A nanobody against Chitinophaga FlgN, mutation by mutation

The starting design was a nanobody that sat against a helical surface of the FlgN protein from Chitinophaga, touching it with all three CDR loops. Interface scores from predicted structures underlie every statement about binding here, so structures and outcomes alike were computed rather than measured. Residues are numbered sequentially along each chain, not by an antibody scheme.

The target: MKNELCEMLHQNEAWKEILKQLENENIFFKTKLTDILTTDLPKVQLAHLEFFQSRFLKMDSRIGLLRHEIREYTILLKQQTGSLEQEFLNRYKNLRENIFSIRESFQLLRADFQDYLSDAFPGISAKHIG

The starting nanobody: DVQLVESGGGVVQPGGSLRLSCVASGYISSDARMGWYRQAPGKEREKVAHILSLGLAHYADSAKGRFTISRDESKNTVYLQMNSLRPEDTAAYYCRAYDPDDGEEYWGQGTLVTVSS

In CDR1, the binder's Asp31 and Arg33 formed salt bridges with the target. In CDR2, its Leu52, Leu54 and Leu56 covered a largely aromatic patch around the target's His48, Phe51, Phe52 and Tyr116. CDR3 lay along the target's Arg55, Arg62, Ser105 and Leu108. Each trial placed mutations in the template, meaning the best nanobody so far, and was compared with it.

The first trial changed Tyr98 to Trp and Gly103 to Thr, and scored far below the template. Tyr98 had hydrogen-bonded to the target's Ser105 and leaned on its Leu108, while Gly103 only grazed the surface. Tryptophan lacks the hydroxyl, which may have mattered, but the variant had no reliable placement from which to read new contacts.

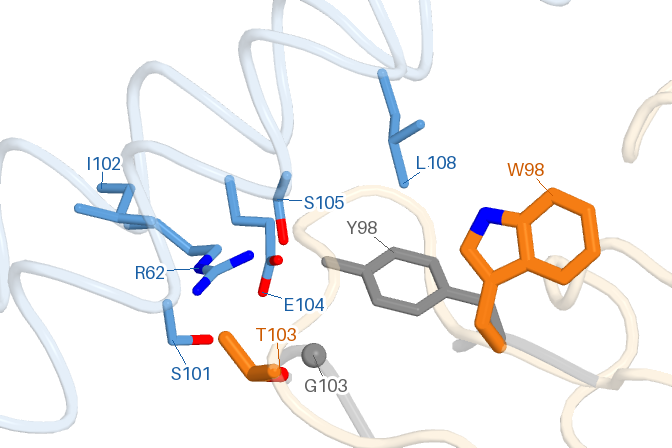
Tyr98 to Trp and Gly103 to Thr near the target's Ser101, Ser105 and Leu108, with old side chains gray, new ones orange and target residues blue. These views use one predicted model apiece and draw its polar contacts as dashes; some don't hold up in repeat predictions, and the text doesn't count them.

The second trial paired Leu54 to Phe with Tyr98 to Trp, and ranked lower. Phe54 touched the target's His48 and Phe51, where leucine had touched Ala47 and His48. Trp98 kept the target's Leu108 but lost the bond to Ser105. The whole binder shifted, gaining a salt bridge from its Asp99 to the target's Arg55 but also bringing its Arg33 near that same positive charge. The larger rings may have been awkward to accommodate.

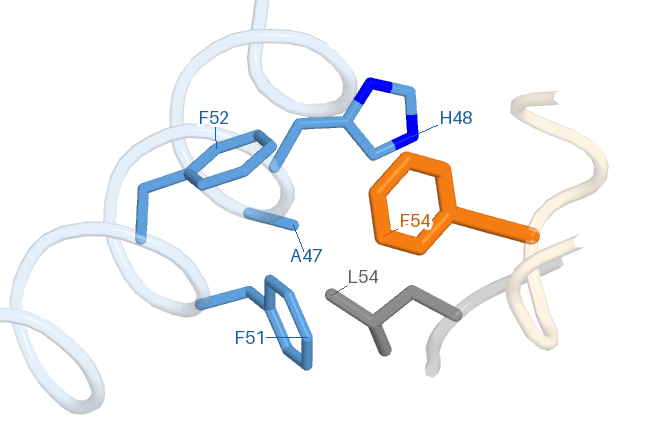
Leu54 to Phe beside the target's Ala47, His48, Phe51 and Phe52.

Next came His58 to Arg with Asp101 to Gly, which was predicted to destabilize the complex greatly. His58 had rested against the target's Asp115, and Asp101 had paired with its Arg55. Arginine might seem a natural partner for Asp115, but glycine gave up an existing salt bridge, and no dependable pose emerged.

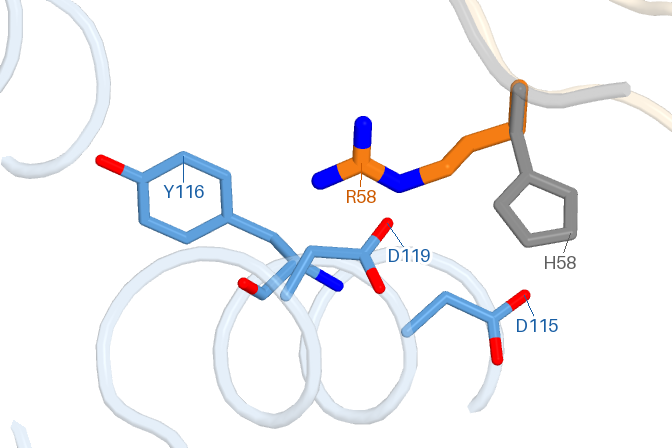
His58 to Arg near the target's Asp115, Tyr116 and Asp119.

Trial four, Asp31 to Glu and Asp101 to Ser, ranked far lower. Both aspartates had faced the target's Arg55, and Asp31 also reached its Lys58. Glutamate preserved one negative charge while serine removed the other, and the model could no longer place the binder with confidence.

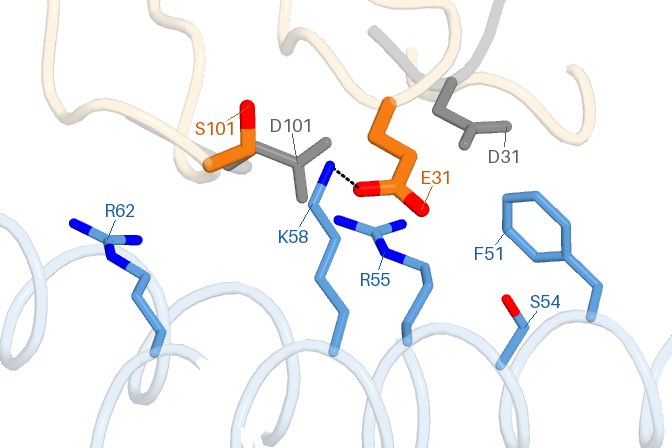
Asp31 to Glu and Asp101 to Ser near the target's Arg55, Lys58 and Arg62.

With Leu52 to Ile and Tyr98 to Trp, the fifth trial scored well below the template. Leu52 had nestled among the target's Phe51, Phe52 and Asp112. Isoleucine is equally greasy but branches nearer the backbone, so shape may have mattered, although Trp98 again removed a hydroxyl. The docking was too uncertain to say.

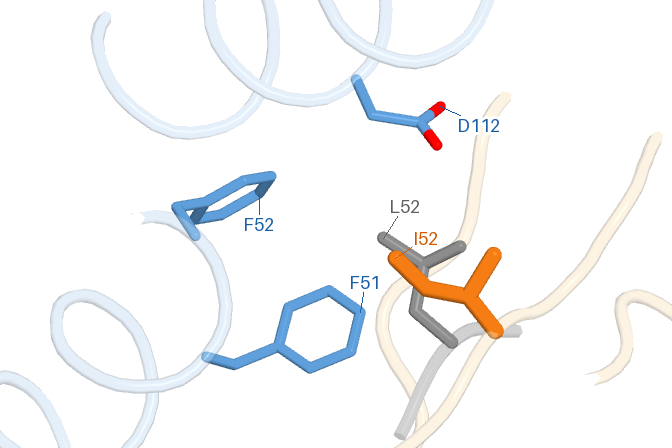
Leu52 to Ile among the target's Phe51, Phe52 and Asp112.

Trial six took Arg33 to Gly and Gly103 to Arg, and was predicted to be strongly destabilizing. Arg33 had lain across the target's Leu108 and formed a salt bridge with its Asp112. Glycine could do neither, and the new arginine added bulk and charge where there had been almost no contact. No credible arrangement was found.

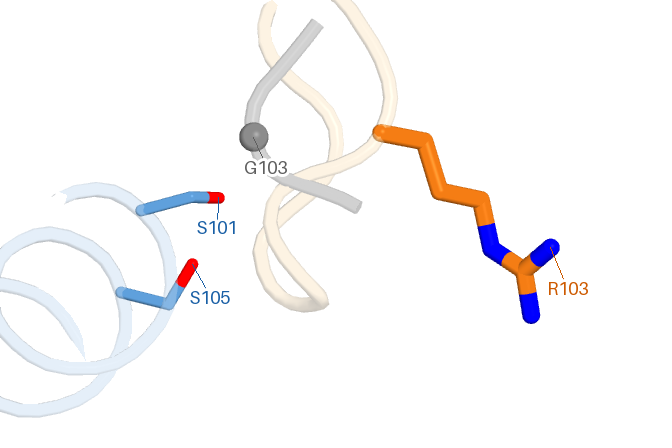
Gly103 to Arg near the target's Ser101 and Ser105.

Changing Arg33 to Ser and Tyr98 to Met in the seventh trial also ranked far lower. Both original side chains had covered the target's Leu108 while making polar contacts, to its Asp112 and Ser105 respectively. A short serine and a nonpolar methionine probably could not do those jobs, and the binder's position was unresolved.

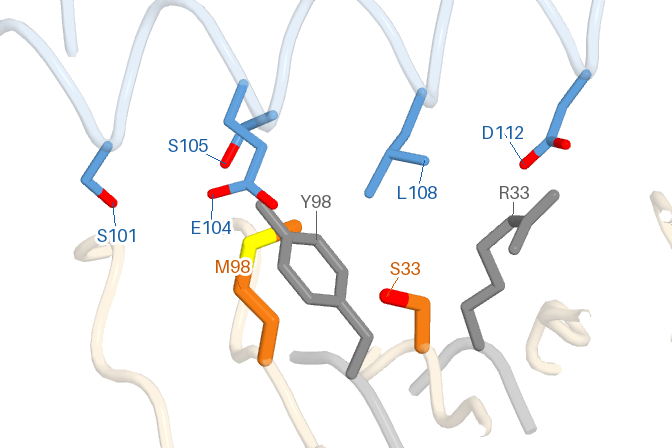
Tyr98 to Met and Arg33 to Ser around the target's Ser105, Leu108 and Asp112.

The eighth trial, Asp31 to Glu with Asp102 to Val, scored about level with the template, which stayed in place. Glu31 kept the salt bridges to the target's Arg55 and Lys58. Val102 only brushed the target's Ser101, where Asp102 had made a backbone hydrogen bond. Since Glu31 was tolerated here, the loss of Asp101 became the likelier problem in trial four.

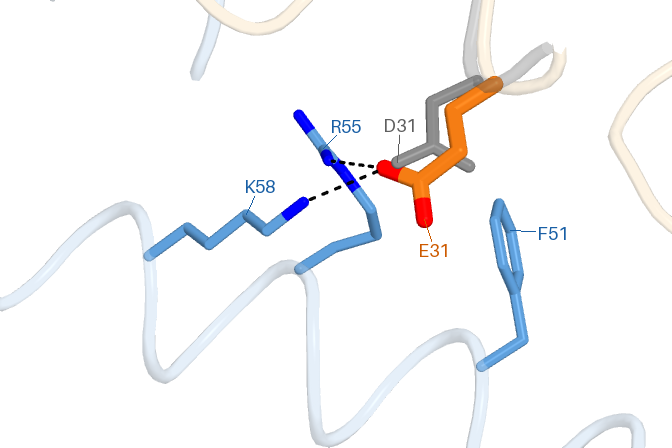
Asp31 to Glu beside the target's Phe51, Arg55 and Lys58.

Trial nine introduced Ser53 to Phe and Leu56 to Tyr, and fell far below the template. Ser53 had touched the target's Phe51, and Leu56 its His48, Phe52 and Tyr116. Rings often suit an aromatic patch, but these may have crowded one that was already covered. The prediction gave no trustworthy pose.

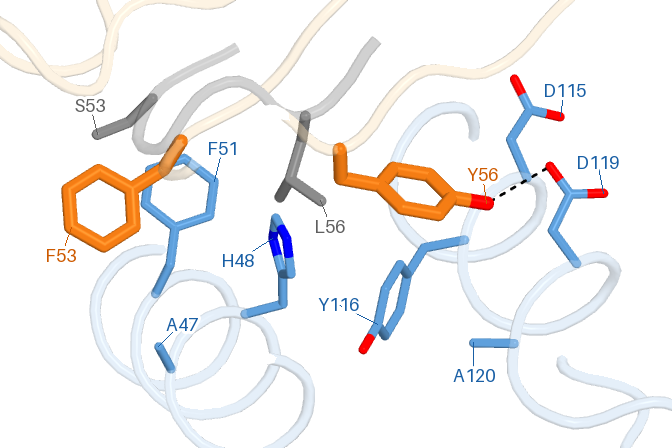
Leu56 to Tyr and Ser53 to Phe near the target's His48, Phe51 and Tyr116.

In the tenth trial, Asp31 to Ala and Asp101 to Gly were predicted to destabilize the complex severely. Together they stripped away the acids that had paired with the target's Arg55 and Lys58. The binder found no settled position, consistent with that basic patch needing a negative partner.

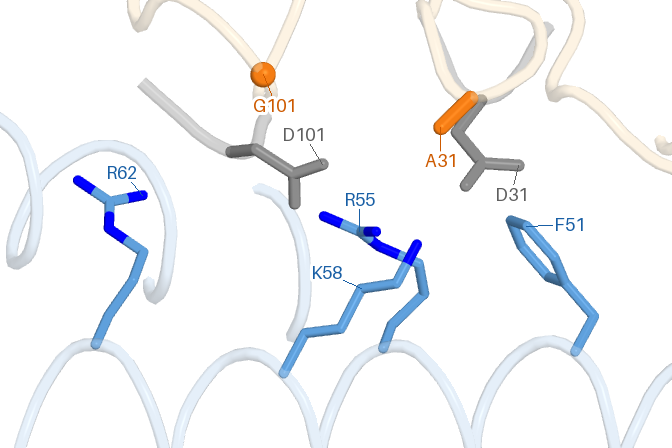
Asp31 to Ala and Asp101 to Gly near the target's Arg55, Lys58 and Arg62.

Arg33 to Lys and Leu52 to Ser made up trial eleven, which ranked much lower. Lysine kept the charge that had faced the target's Asp112, though not arginine's flat, hydrogen-bonding tip. Serine withdrew hydrophobic cover from the target's Phe51 and Phe52. Either could explain why the docking became unreliable.

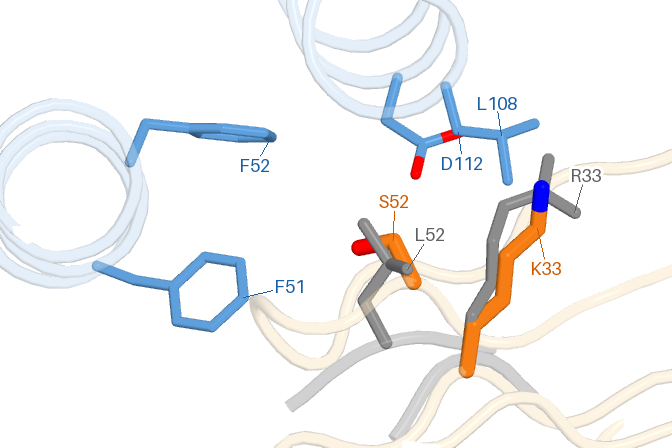
Arg33 to Lys and Leu52 to Ser near the target's Phe51, Phe52, Leu108 and Asp112.

The twelfth trial combined Arg33 to Lys with Leu56 to Tyr, and scored far below the template, again without a convincing placement. The original contacts with the target's Asp112 and its aromatic patch were both at stake. Each mutation had now appeared with different partners, which cast suspicion on both without isolating either.

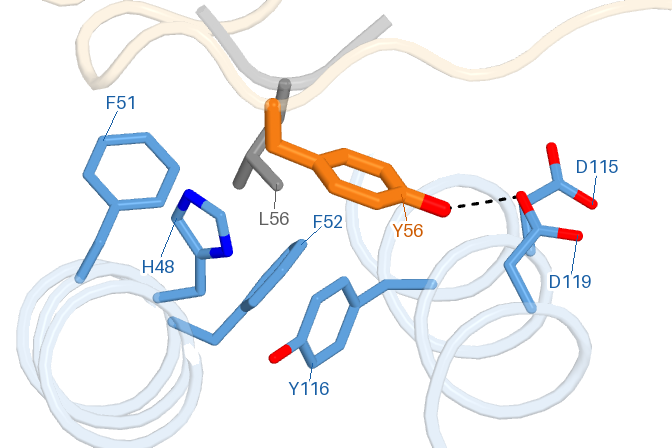
Leu56 to Tyr near the target's His48, Phe52 and Tyr116.

For trial thirteen, Leu52 to Lys and Tyr98 to Phe, the predicted destabilization was large. Lysine put a charge where leucine had met the target's phenylalanines, and Phe98 lacked the hydroxyl for bonding to the target's Ser105. With the pose in doubt, their effects could not be separated.

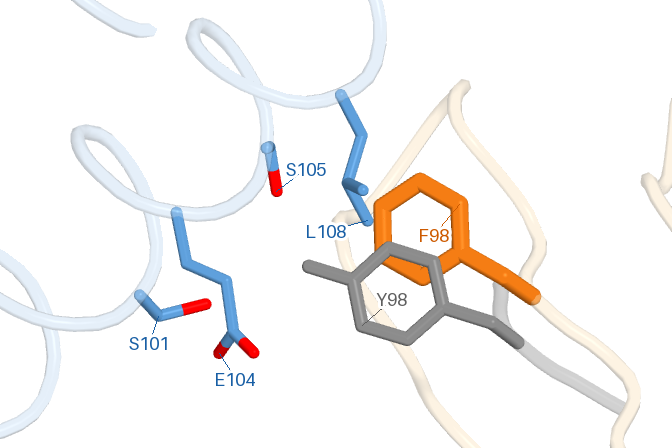
Tyr98 to Phe near the target's Ser105 and Leu108.

Trial fourteen changed Ser53 to Ile and Asp101 to Tyr, and ranked far lower. It enlarged a small residue beside the target's Phe51 and once more removed the acid paired with its Arg55. The model did not settle on a binding mode, as in every trial that replaced Asp101.

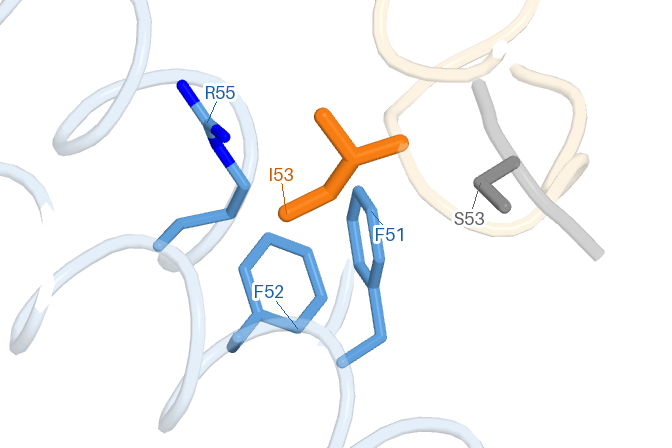
Ser53 to Ile near the target's Phe51, Phe52 and Arg55.

The fifteenth trial, Leu52 to Phe and Tyr98 to Ser, scored far below the template. Phenylalanine may have been too bulky for leucine's place against the target's Phe51 and Phe52, and serine was probably too short to cover its Leu108. No firm pose was available to check either idea.

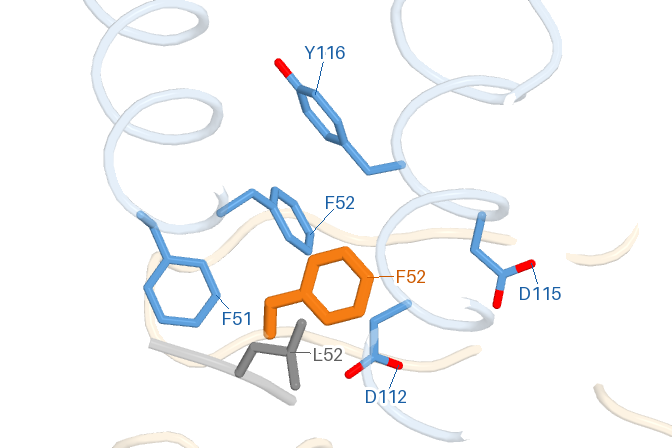
Leu52 to Phe near the target's Phe51, Phe52 and Asp112.

Trial sixteen brought Leu56 to Ile and Glu105 to Asp, and was predicted to stabilize the complex greatly. Ile56 kept the target's His48 and Tyr116 and exchanged Phe52 for Phe51. The binder's residue 105 made no steady contact before or after. Elsewhere, the binder's framework Lys47 gained a salt bridge to the target's Asp115, and its Asp101 gained one to Lys58, while its His50 lost a hydrogen bond to Asp112. A subtle reseating may have helped, but these modest changes did not clearly explain so large a gain. Both mutations entered the template.

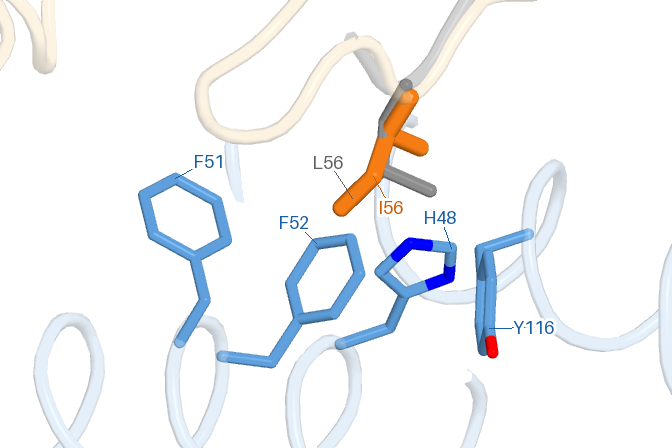
Leu56 to Ile among the target's His48, Phe51, Phe52 and Tyr116.

On that template, trial seventeen changed Pro100 to Tyr and Gly103 to Met, and ranked higher. Proline had touched the target's Arg55 and made a backbone bond to its Arg62. Tyrosine reached across the target's Phe51, Arg55, Leu108 and Leu109 and hydrogen-bonded to Asp112. Met103 lay against the target's Arg62, Ser101 and Ser105, where glycine had offered almost nothing. Filling this space apparently outweighed the loss of the binder's Asp31 salt bridges and a Tyr98 bond to the target's backbone. Both mutations were carried forward.

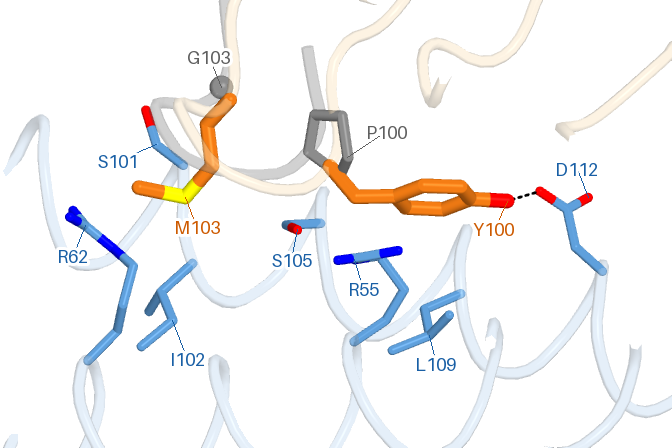
Pro100 to Tyr and Gly103 to Met near the target's Arg55, Arg62, Ser105, Leu109 and Asp112.

Trial eighteen, Arg33 to His with Ser53 to Pro, scored above that template and replaced it. His33 still covered the target's Leu108 and met Asp112 through a hydrogen bond instead of a salt bridge, suggesting that a full positive charge was unnecessary in this setting. Pro53 kept the contact with the target's Phe51 and may have stiffened the loop. The binder's Asp31 regained the target's Arg55, and its Tyr100 left Phe51 while gaining hydrogen bonds to the backbone of Leu108 and Leu109. Neither mutation could be credited alone.

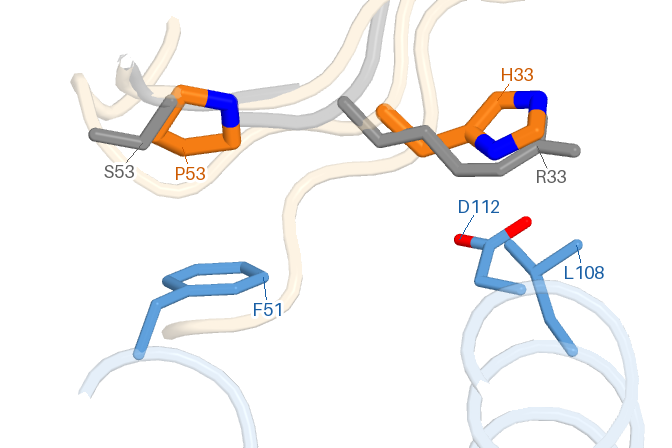
Arg33 to His and Ser53 to Pro near the target's Phe51, Leu108 and Asp112.

That design was the best overall. It carried His33, Pro53, Ile56, Tyr100, Met103 and Asp105, had a confidently predicted interface, and ranked far higher than the start.

The final nanobody: DVQLVESGGGVVQPGGSLRLSCVASGYISSDAHMGWYRQAPGKEREKVAHILPLGIAHYADSAKGRFTISRDESKNTVYLQMNSLRPEDTAAYYCRAYDYDDMEDYWGQGTLVTVSS

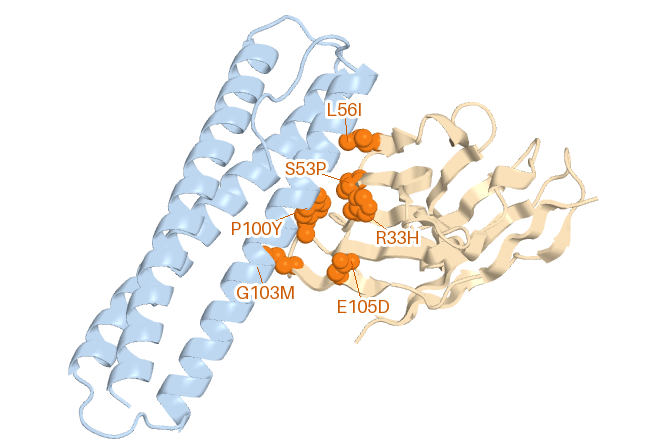
The final complex, with the target pale blue, the binder pale orange and the side chains that differ from the start as orange spheres.

So what did this target want? Because mutations always came in pairs, the lessons are inferences. Over the target's aromatic patch, the predictions favored compact nonpolar side chains: the binder's Leu52, Pro53, Leu54 and Ile56. At the target's Arg55 they favored acids, especially the binder's Asp101, with Asp or Glu at 31. Around the target's Ser105, Leu108, Leu109 and Asp112, they favored rings that both cover surface and hydrogen-bond, namely the binder's His33, Tyr98 and Tyr100, with a flexible Met103 alongside. The binder's Lys47 and His58 completed the edge at the target's Asp115 and Asp119.

The predictions argued against adding aromatic bulk to those CDR2 positions, against replacing the binder's Leu52, Tyr98 or Asp101, and against Gly, Ser or Lys at its position 33.